# Antibody Fv design against a Rieske 2Fe-2S domain-containing protein

Target, from an Acidobacteriota bacterium: MSDKRLYKIATKDEIKPGSGKSVNVGRDTIAIFNFDGEFYALDDLCPHRGAPLCEGFLDAGKVFCPWHCFDFNLKTGESETIPSMRVQAYELKIDGDDIYLLY

Starting Fv, with heavy (HC) and light (LC) chains each numbered sequentially: VH: QVQLVQSGAEVKKPGSSVKVSCKASGGFFDDDTISWVRQAPGQGLEWMGWIHPEYSYTNYAQKFQGRVIITADESSNTAYMELNSLKSEDTAVYYCAKHMLVEDPDSPVRRISALDIWGQGTMVTVSS VL: DIVLTQTPLSLPVSLGDQASISCRSSQSVADYEKYIQLHWYLQKPGQSPKLLIYKISNRFSGVPDRFSGSGSGTDFTLKISRVEAEDLGVYFCSQFFIPFDMTFGAGTKLELK

Folding the sequences together gives this model.
Amino acid sequence: MSDKRLYKIATKDEIKPGSGKSVNVGRDTIAIFNFDGEFYALDDLCPHRGAPLCEGFLDAGKVFCPWHCFDFNLKTGESETIPSMRVQAYELKIDGDDIYLLY
Amino acid sequence: QVQLVQSGAEVKKPGSSVKVSCKASGGFFDDDTISWVRQAPGQGLEWMGWIHPEYSYTNYAQKFQGRVIITADESSNTAYMELNSLKSEDTAVYYCAKHMLVEDPDSPVRRISALDIWGQGTMVTVSS
Amino acid sequence: DIVLTQTPLSLPVSLGDQASISCRSSQSVADYEKYIQLHWYLQKPGQSPKLLIYKISNRFSGVPDRFSGSGSGTDFTLKISRVEAEDLGVYFCSQFFIPFDMTFGAGTKLELK
Repeated sequence: MSDKRLYKIATKDEIKPGSGKSVNVGRDTIAIFNFDGEFYALDDLCPHRGAPLCEGFLDAGKVFCPWHCFDFNLKTGESETIPSMRVQAYELKIDGDDIYLLY
Repeated sequence: QVQLVQSGAEVKKPGSSVKVSCKASGGFFDDDTISWVRQAPGQGLEWMGWIHPEYSYTNYAQKFQGRVIITADESSNTAYMELNSLKSEDTAVYYCAKHMLVEDPDSPVRRISALDIWGQGTMVTVSS
Repeated sequence: DIVLTQTPLSLPVSLGDQASISCRSSQSVADYEKYIQLHWYLQKPGQSPKLLIYKISNRFSGVPDRFSGSGSGTDFTLKISRVEAEDLGVYFCSQFFIPFDMTFGAGTKLELK
């Protein structure tokens, strides 16, 4: 069984719709996205060359890497166009305006 | 300095296909994103699509979806554009061009941007 | 589809004149500040296009300071403070909507009177 804990990582106001923000939790850098008022969390580093996904473009439930436009599903972290490419997705808990990462 | 050298001019019949090559030299082909842009005689520029060669990751303009196939061969640093079902209105000069990466003004994040290096162009003539 | 409208389509000048070229976009850059970029290219007779200005106002390497770009929203302008013979050619504005689409204006031909 996993021994995950909740970490407060942001408030809703810190992340505008259509944008993302990176936070450090443990040894990981994690991107938190606001897409159409829903929040998602992925590893921040694009597996191709390490570009920051928090700066990527959000569309159709995906984030697109700012350097080379590789796509990653916000829910699953999987790339539709490059099936071997994926990032870790994380669960979030929302309590009022506070965003918690299950890590 | 990166240079893009394209294959020579071609004359084609309607209904056939053409495949134009674009060889990169003096730079990092694997990290580049290459676009294809065409120009009919006396006309403006029309974007066809791009490829990131390392994973053959492509995106096509809606107008060309289903007719264009953009590929790359990393071992020869060459990108290719194939246009199928040619019509007389496909007569044009076809260019390959490389995207630059540019920093955002308020952060060290780089982002894909304008076409800074262009091939010399390949004239494709479609006539009966 | 994003439409870029350039005016004028032909701009006759004398050497030393100031020239001004307009580009109007059907899609506001302000809506997607990081993901919609506006650029200018120059195509001299018999040559491939060359990058002139990227992201509205940034001169590409080697571009003389007599070229300047400005604008916001839907309206953008390229100015040449003193036209020289090597500036003659066709100027294209372009809008790059990262990652999906790139559009060009119809071009403005800068030519001698």

All structures and effects on binding were computed, not measured.

## 1. HC positions 31, 55 and 57

Glycine in place of HC Asp31, with phenylalanine in place of both HC Tyr55 and HC Tyr57, was predicted to weaken binding. The mutant could not be placed reliably on the target. In the parent, HC Asp31 formed a salt bridge with target Arg49, and HC Tyr57 hydrogen-bonded to the backbone of target Cys69. Losing the carboxylate or the hydroxyls may have mattered, but their effects were not separated.

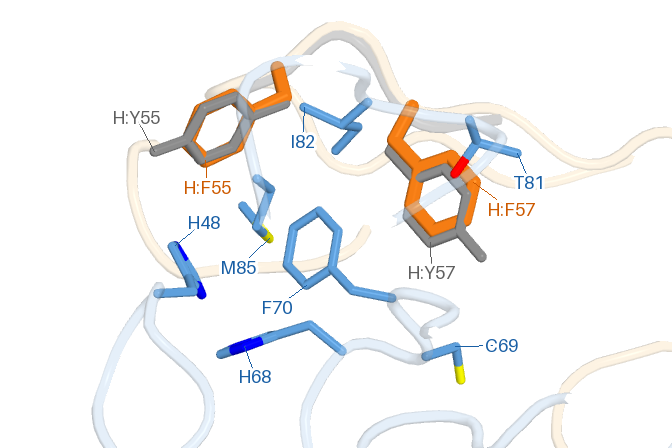
Phenylalanine in place of HC Tyr55 and Tyr57 near target His48, Cys69 and Phe70, with old side chains gray, new ones orange and target residues blue. Here and below, any dashes link polar atoms that lie close in one sampled model; only those that persist from model to model count as bonds in the text.

## 2. HC position 55, LC positions 35 and 97

This mutant had phenylalanine in place of HC Tyr55, aspartate in place of LC Tyr35 and glycine in place of LC Phe97. Predicted binding was much weaker, and no dependable complex emerged. Both LC rings had rested against target Phe57, so removing them plausibly stripped that hydrophobic patch of cover.

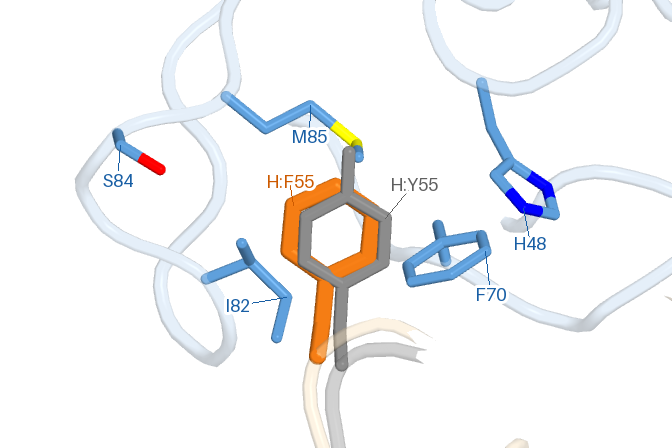
Phenylalanine in place of HC Tyr55, beside target His48, Phe70, Ile82 and Met85.

## 3. LC position 98

Valine in place of LC Ile98 left predicted binding about the same. Isoleucine had grazed target Phe57 and Cys69, while the shorter valine grazed only Phe57, suggesting a marginal role for this side chain. The parent was retained.

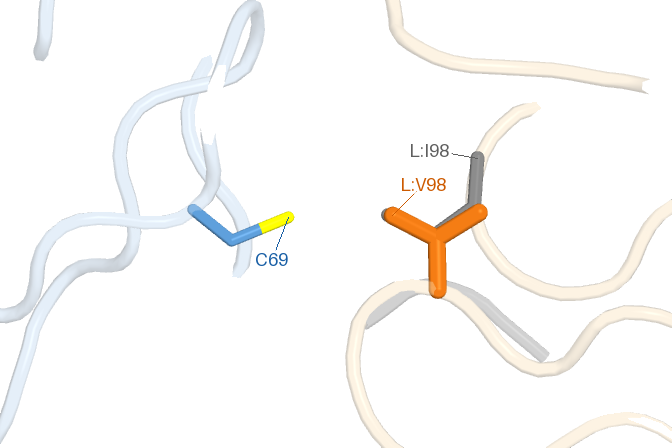
Valine in place of LC Ile98, near target Cys69.

## 4. HC position 33

Isoleucine in place of HC Thr33 made little difference to predicted binding and was not kept. It turned a glancing contact with target His68 into proper packing, but HC His52 lost its hydrogen bond and packing with target His48. The gain and loss may have cancelled.

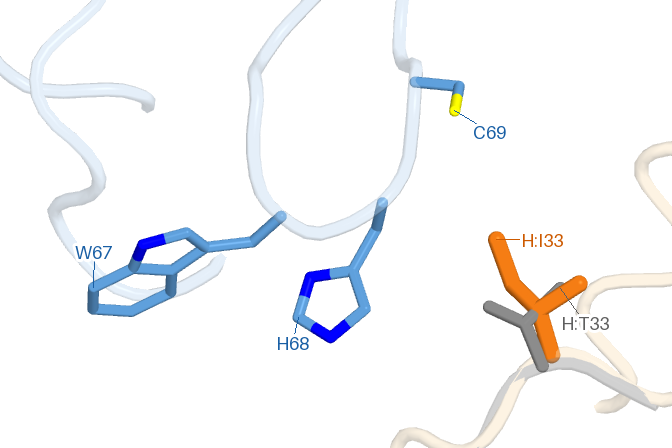
Isoleucine in place of HC Thr33, beside target Trp67, His68 and Cys69.

## 5. LC position 32

With alanine in place of LC Tyr32, binding was predicted to be essentially unchanged. The tyrosine had leaned on target Phe57, whereas alanine made no lasting contact. Other LC rings around Phe57 probably sufficed. The parent stayed as it was.

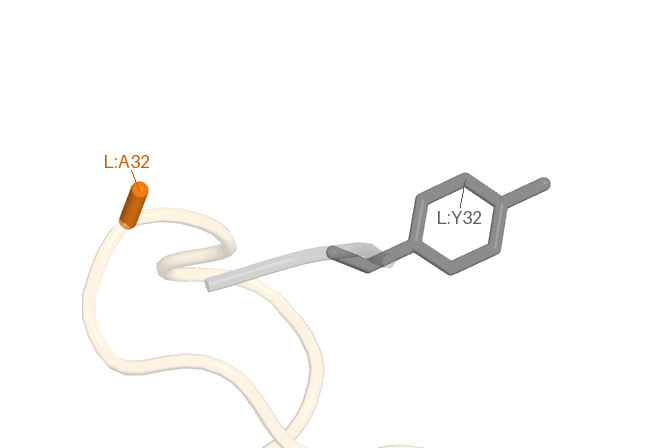
Alanine in place of LC Tyr32, with the old binder overlaid on the new pose and no target residue near enough to draw.

## 6. LC position 35

Phenylalanine in place of LC Tyr35 was predicted to strengthen binding. The hydrogen bond to the backbone of target Gly56 disappeared, but the ring still lay against Gly56 and Phe57 and now also met target Glu55. A hydroxyl must shed water to bond at an interface, and this one may not have repaid that cost. This mutant became the parent.

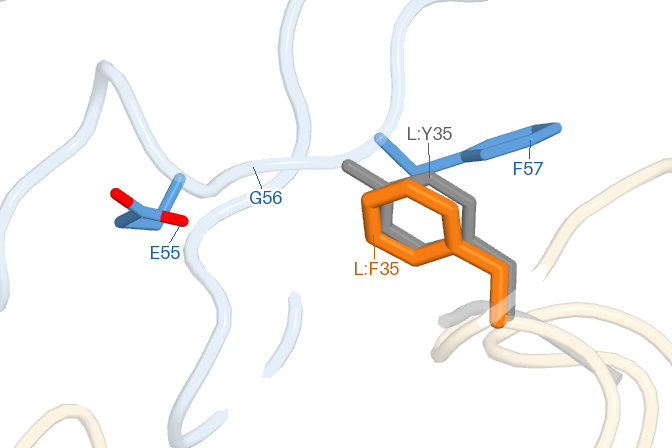
Phenylalanine in place of LC Tyr35, beside target Glu55, Gly56 and Phe57.

## 7. HC positions 29 and 52, LC position 35

Aspartate in place of HC Phe29, asparagine in place of HC His52 and tyrosine in place of LC Phe35 were together predicted to weaken binding greatly. The mutant's position on the target was uncertain. Besides undoing the previous gain, it removed the HC His52 ring from among target His48, His68 and Phe70. HC Phe29 had no persistent target contact, though it may have supported its own loop.

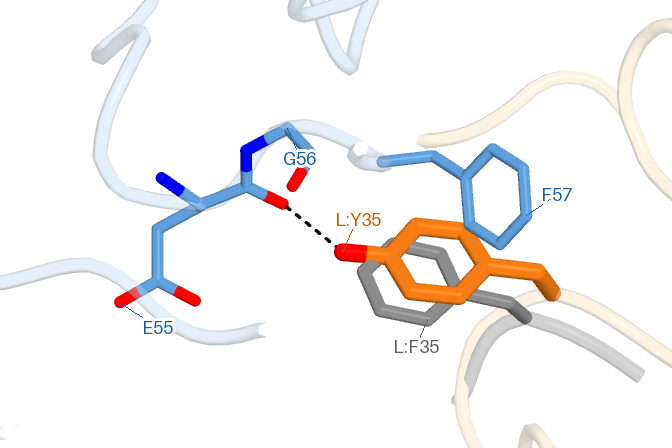
Tyrosine in place of LC Phe35, beside target Glu55, Gly56 and Phe57.

## 8. LC position 98

Proline in place of LC Ile98 strengthened predicted binding and was carried forward. It only brushed target Cys69 and lost the faint contact with target Phe57, so contacts did not explain the gain. Proline restricts the backbone and may have steadied CDR-L3, which presented LC Phe97, Pro99 and Phe100 to the target.

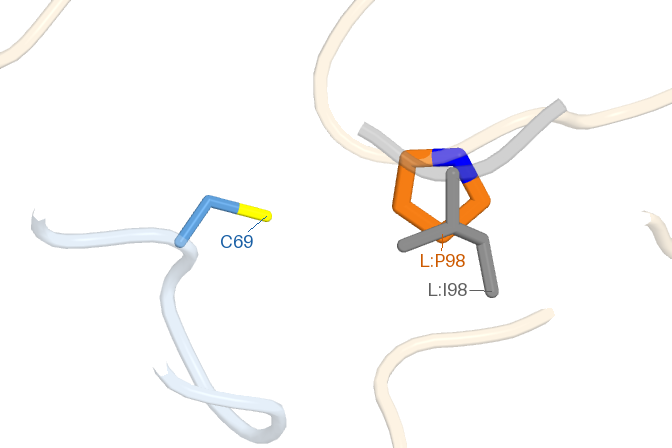
Proline in place of LC Ile98, near target Cys69.

## 9. HC position 57

Glutamate in place of HC Tyr57 was predicted to weaken binding sharply. Tyrosine had packed against target Cys69, Phe70 and Thr81 and hydrogen-bonded to the Cys69 backbone. Glutamate kept only the Phe70 contact, suggesting that a flexible, charged side chain could not replace the broad ring.

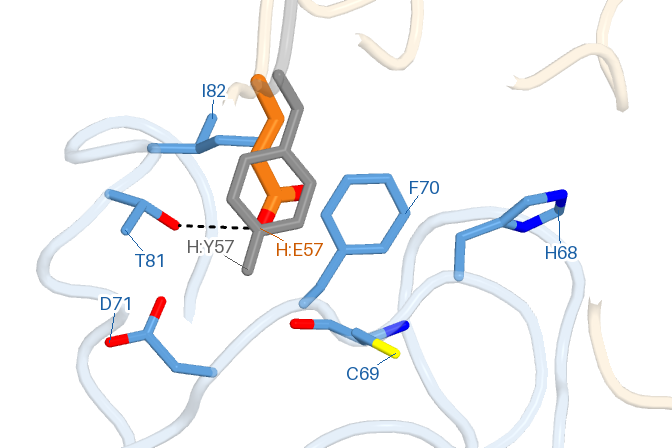
Glutamate in place of HC Tyr57, near target Cys69, Phe70, Asp71 and Thr81.

## 10. LC position 35

Predicted binding fell steeply with methionine in place of LC Phe35. Methionine still reached target Phe57 but no longer covered Gly56. Glycine leaves its backbone exposed, and a flat ring probably suited that surface better than a flexible hydrophobic chain.

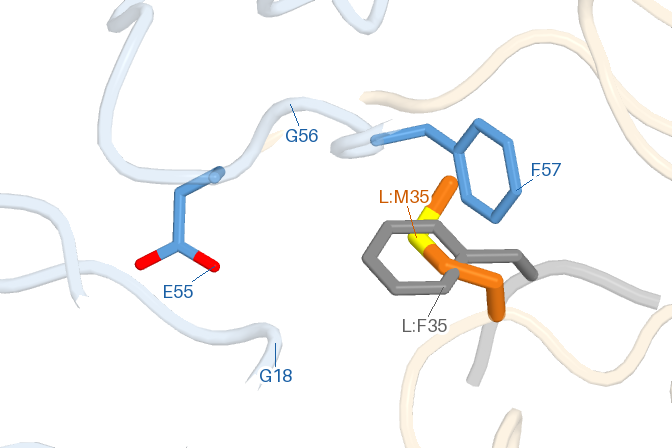
Methionine in place of LC Phe35, near target Glu55, Gly56 and Phe57.

## 11. HC positions 33, 105 and 112

Isoleucine in place of HC Thr33, aspartate in place of HC Pro105 and leucine in place of HC Ile112 were predicted to strengthen binding greatly. HC Ile33 again packed against target His68, HC Leu112 preserved the main-chain hydrogen bond with target Pro66, and HC position 105 still made no stable contact. Isoleucine alone had been neutral in an earlier parent, so the gain may have involved CDR-H3 shape or the combination. No single change could be credited, and all three entered the parent.

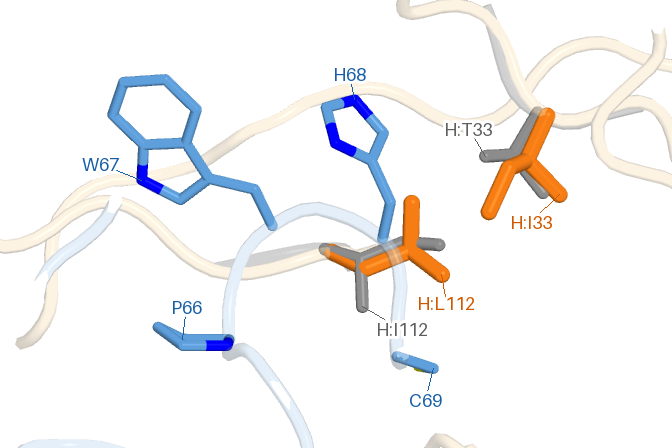
Leucine in place of HC Ile112 and isoleucine in place of HC Thr33, near target Pro66, Trp67 and His68.

## 12. HC positions 30 and 54, LC position 35

Glutamine in place of both HC Asp30 and HC Glu54, with tryptophan in place of LC Phe35, weakened predicted binding. Neutral HC Gln54 lost the salt bridge to target Arg49 and the hydrogen bond to target His48. LC Trp35 still covered target Gly56 and Phe57, but LC Tyr32 lost touch with Phe57. HC position 30 stayed clear of the target. The lost acid was a plausible, unproven cause.

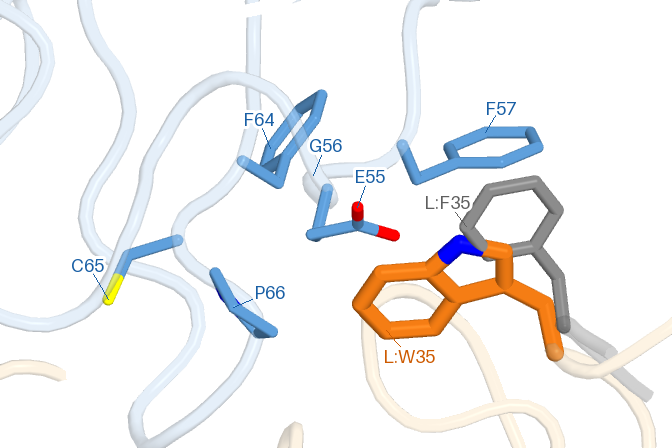
Tryptophan in place of LC Phe35, near target Glu55, Gly56 and Phe57.

## 13. HC positions 30, 57 and 110

Serine in place of HC Asp30, lysine in place of HC Tyr57 and proline in place of HC Arg110 were predicted to weaken binding substantially. HC Lys57 gained a salt bridge to target Asp71 and a hydrogen bond to Thr81, but gave up the contacts with Cys69. HC Pro110 still engaged target Trp67, and HC Ser30 made no lasting contact. The new polar interactions did not rescue the combination.

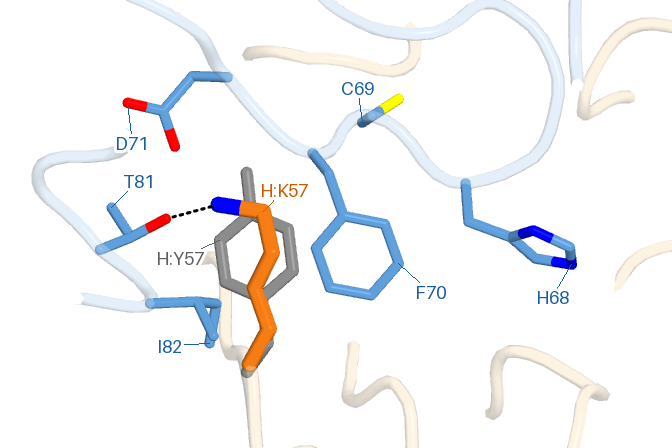
Lysine in place of HC Tyr57, near target Cys69, Phe70, Asp71 and Thr81.

## 14. HC position 110

On its own, proline in place of HC Arg110 was predicted to weaken binding greatly. The packing and backbone hydrogen bond with target Trp67 survived. HC Arg111 even gained a salt bridge to target Glu55, and HC Asp104 no longer sat near that like charge. Contacts therefore did not explain the loss, and proline may have strained CDR-H3. This change could have accounted for the previous result without the lysine.

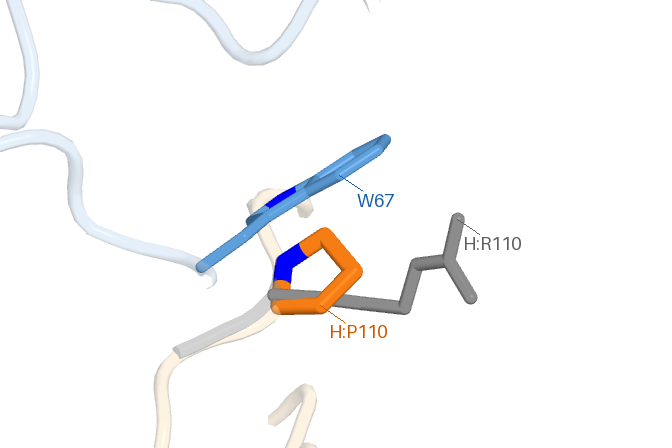
Proline in place of HC Arg110, beside target Trp67.

## 15. HC positions 101 and 110, LC position 31

This mutant combined histidine in place of HC Leu101, proline in place of HC Arg110 and glutamate in place of LC Asp31. Binding was predicted to be far weaker. HC His101 kept the packing against target Trp67 and added a hydrogen bond to its backbone, while LC position 31 remained uninvolved. Since the proline was damaging alone, the other changes could not be judged.

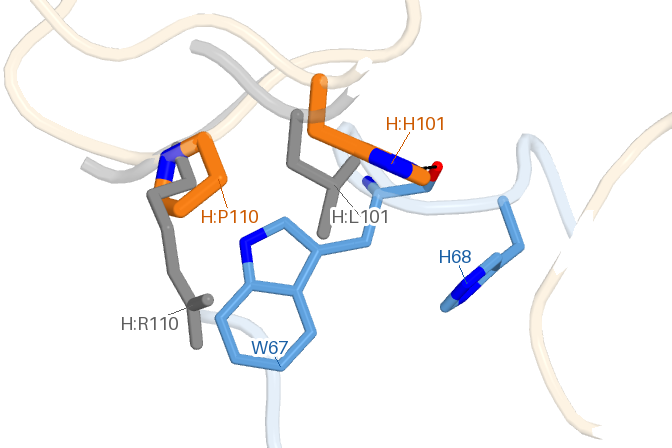
Proline in place of HC Arg110 and histidine in place of HC Leu101, near target Trp67 and His68.

## Final design

Mutant 11 was the best overall, with a confidently modelled interface and much stronger predicted binding than the start. It carried HC Ile33, Asp105 and Leu112, and LC Phe35 and Pro98.

Final sequence: VH: QVQLVQSGAEVKKPGSSVKVSCKASGGFFDDDIISWVRQAPGQGLEWMGWIHPEYSYTNYAQKFQGRVIITADESSNTAYMELNSLKSEDTAVYYCAKHMLVEDDDSPVRRLSALDIWGQGTMVTVSS VL: DIVLTQTPLSLPVSLGDQASISCRSSQSVADYEKFIQLHWYLQKPGQSPKLLIYKISNRFSGVPDRFSGSGSGTDFTLKISRVEAEDLGVYFCSQFFPPFDMTFGAGTKLELK

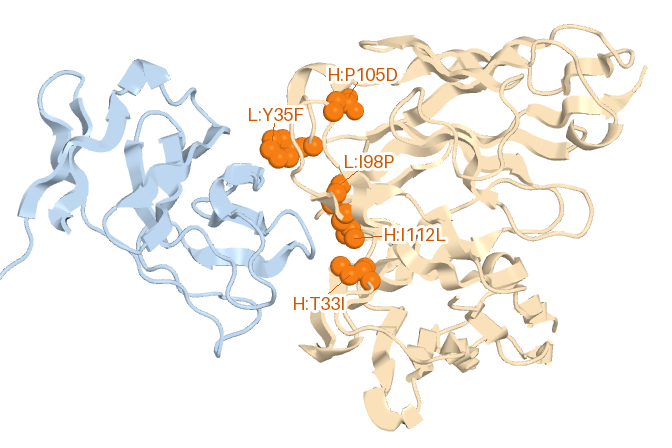
The final complex, with the target pale blue, the binder pale orange and side chains that differ from the start as orange spheres.

## What the target wants

The predictions favored aromatic cover on two patches. At target Gly56 and Phe57, phenylalanine was the preferred residue at LC position 35, supported by LC Phe97, Pro99 and Phe100, while LC Tyr32 was dispensable. Around target His48, Cys69 and Phe70, the best design kept HC Trp50, His52, Tyr55 and Tyr57, although only the last was changed alone.

It also kept the acids HC Asp31 and Glu54 facing target Arg49, LC Lys34 facing target Glu55, and HC Leu101 and Arg110 against target Trp67. Proline was favored at LC position 98, and HC Ile33, Asp105 and Leu112 were favored as a set.

The predictions argued against glutamate at HC position 57, methionine at LC position 35 and proline at HC position 110, even where that proline brought an extra salt bridge.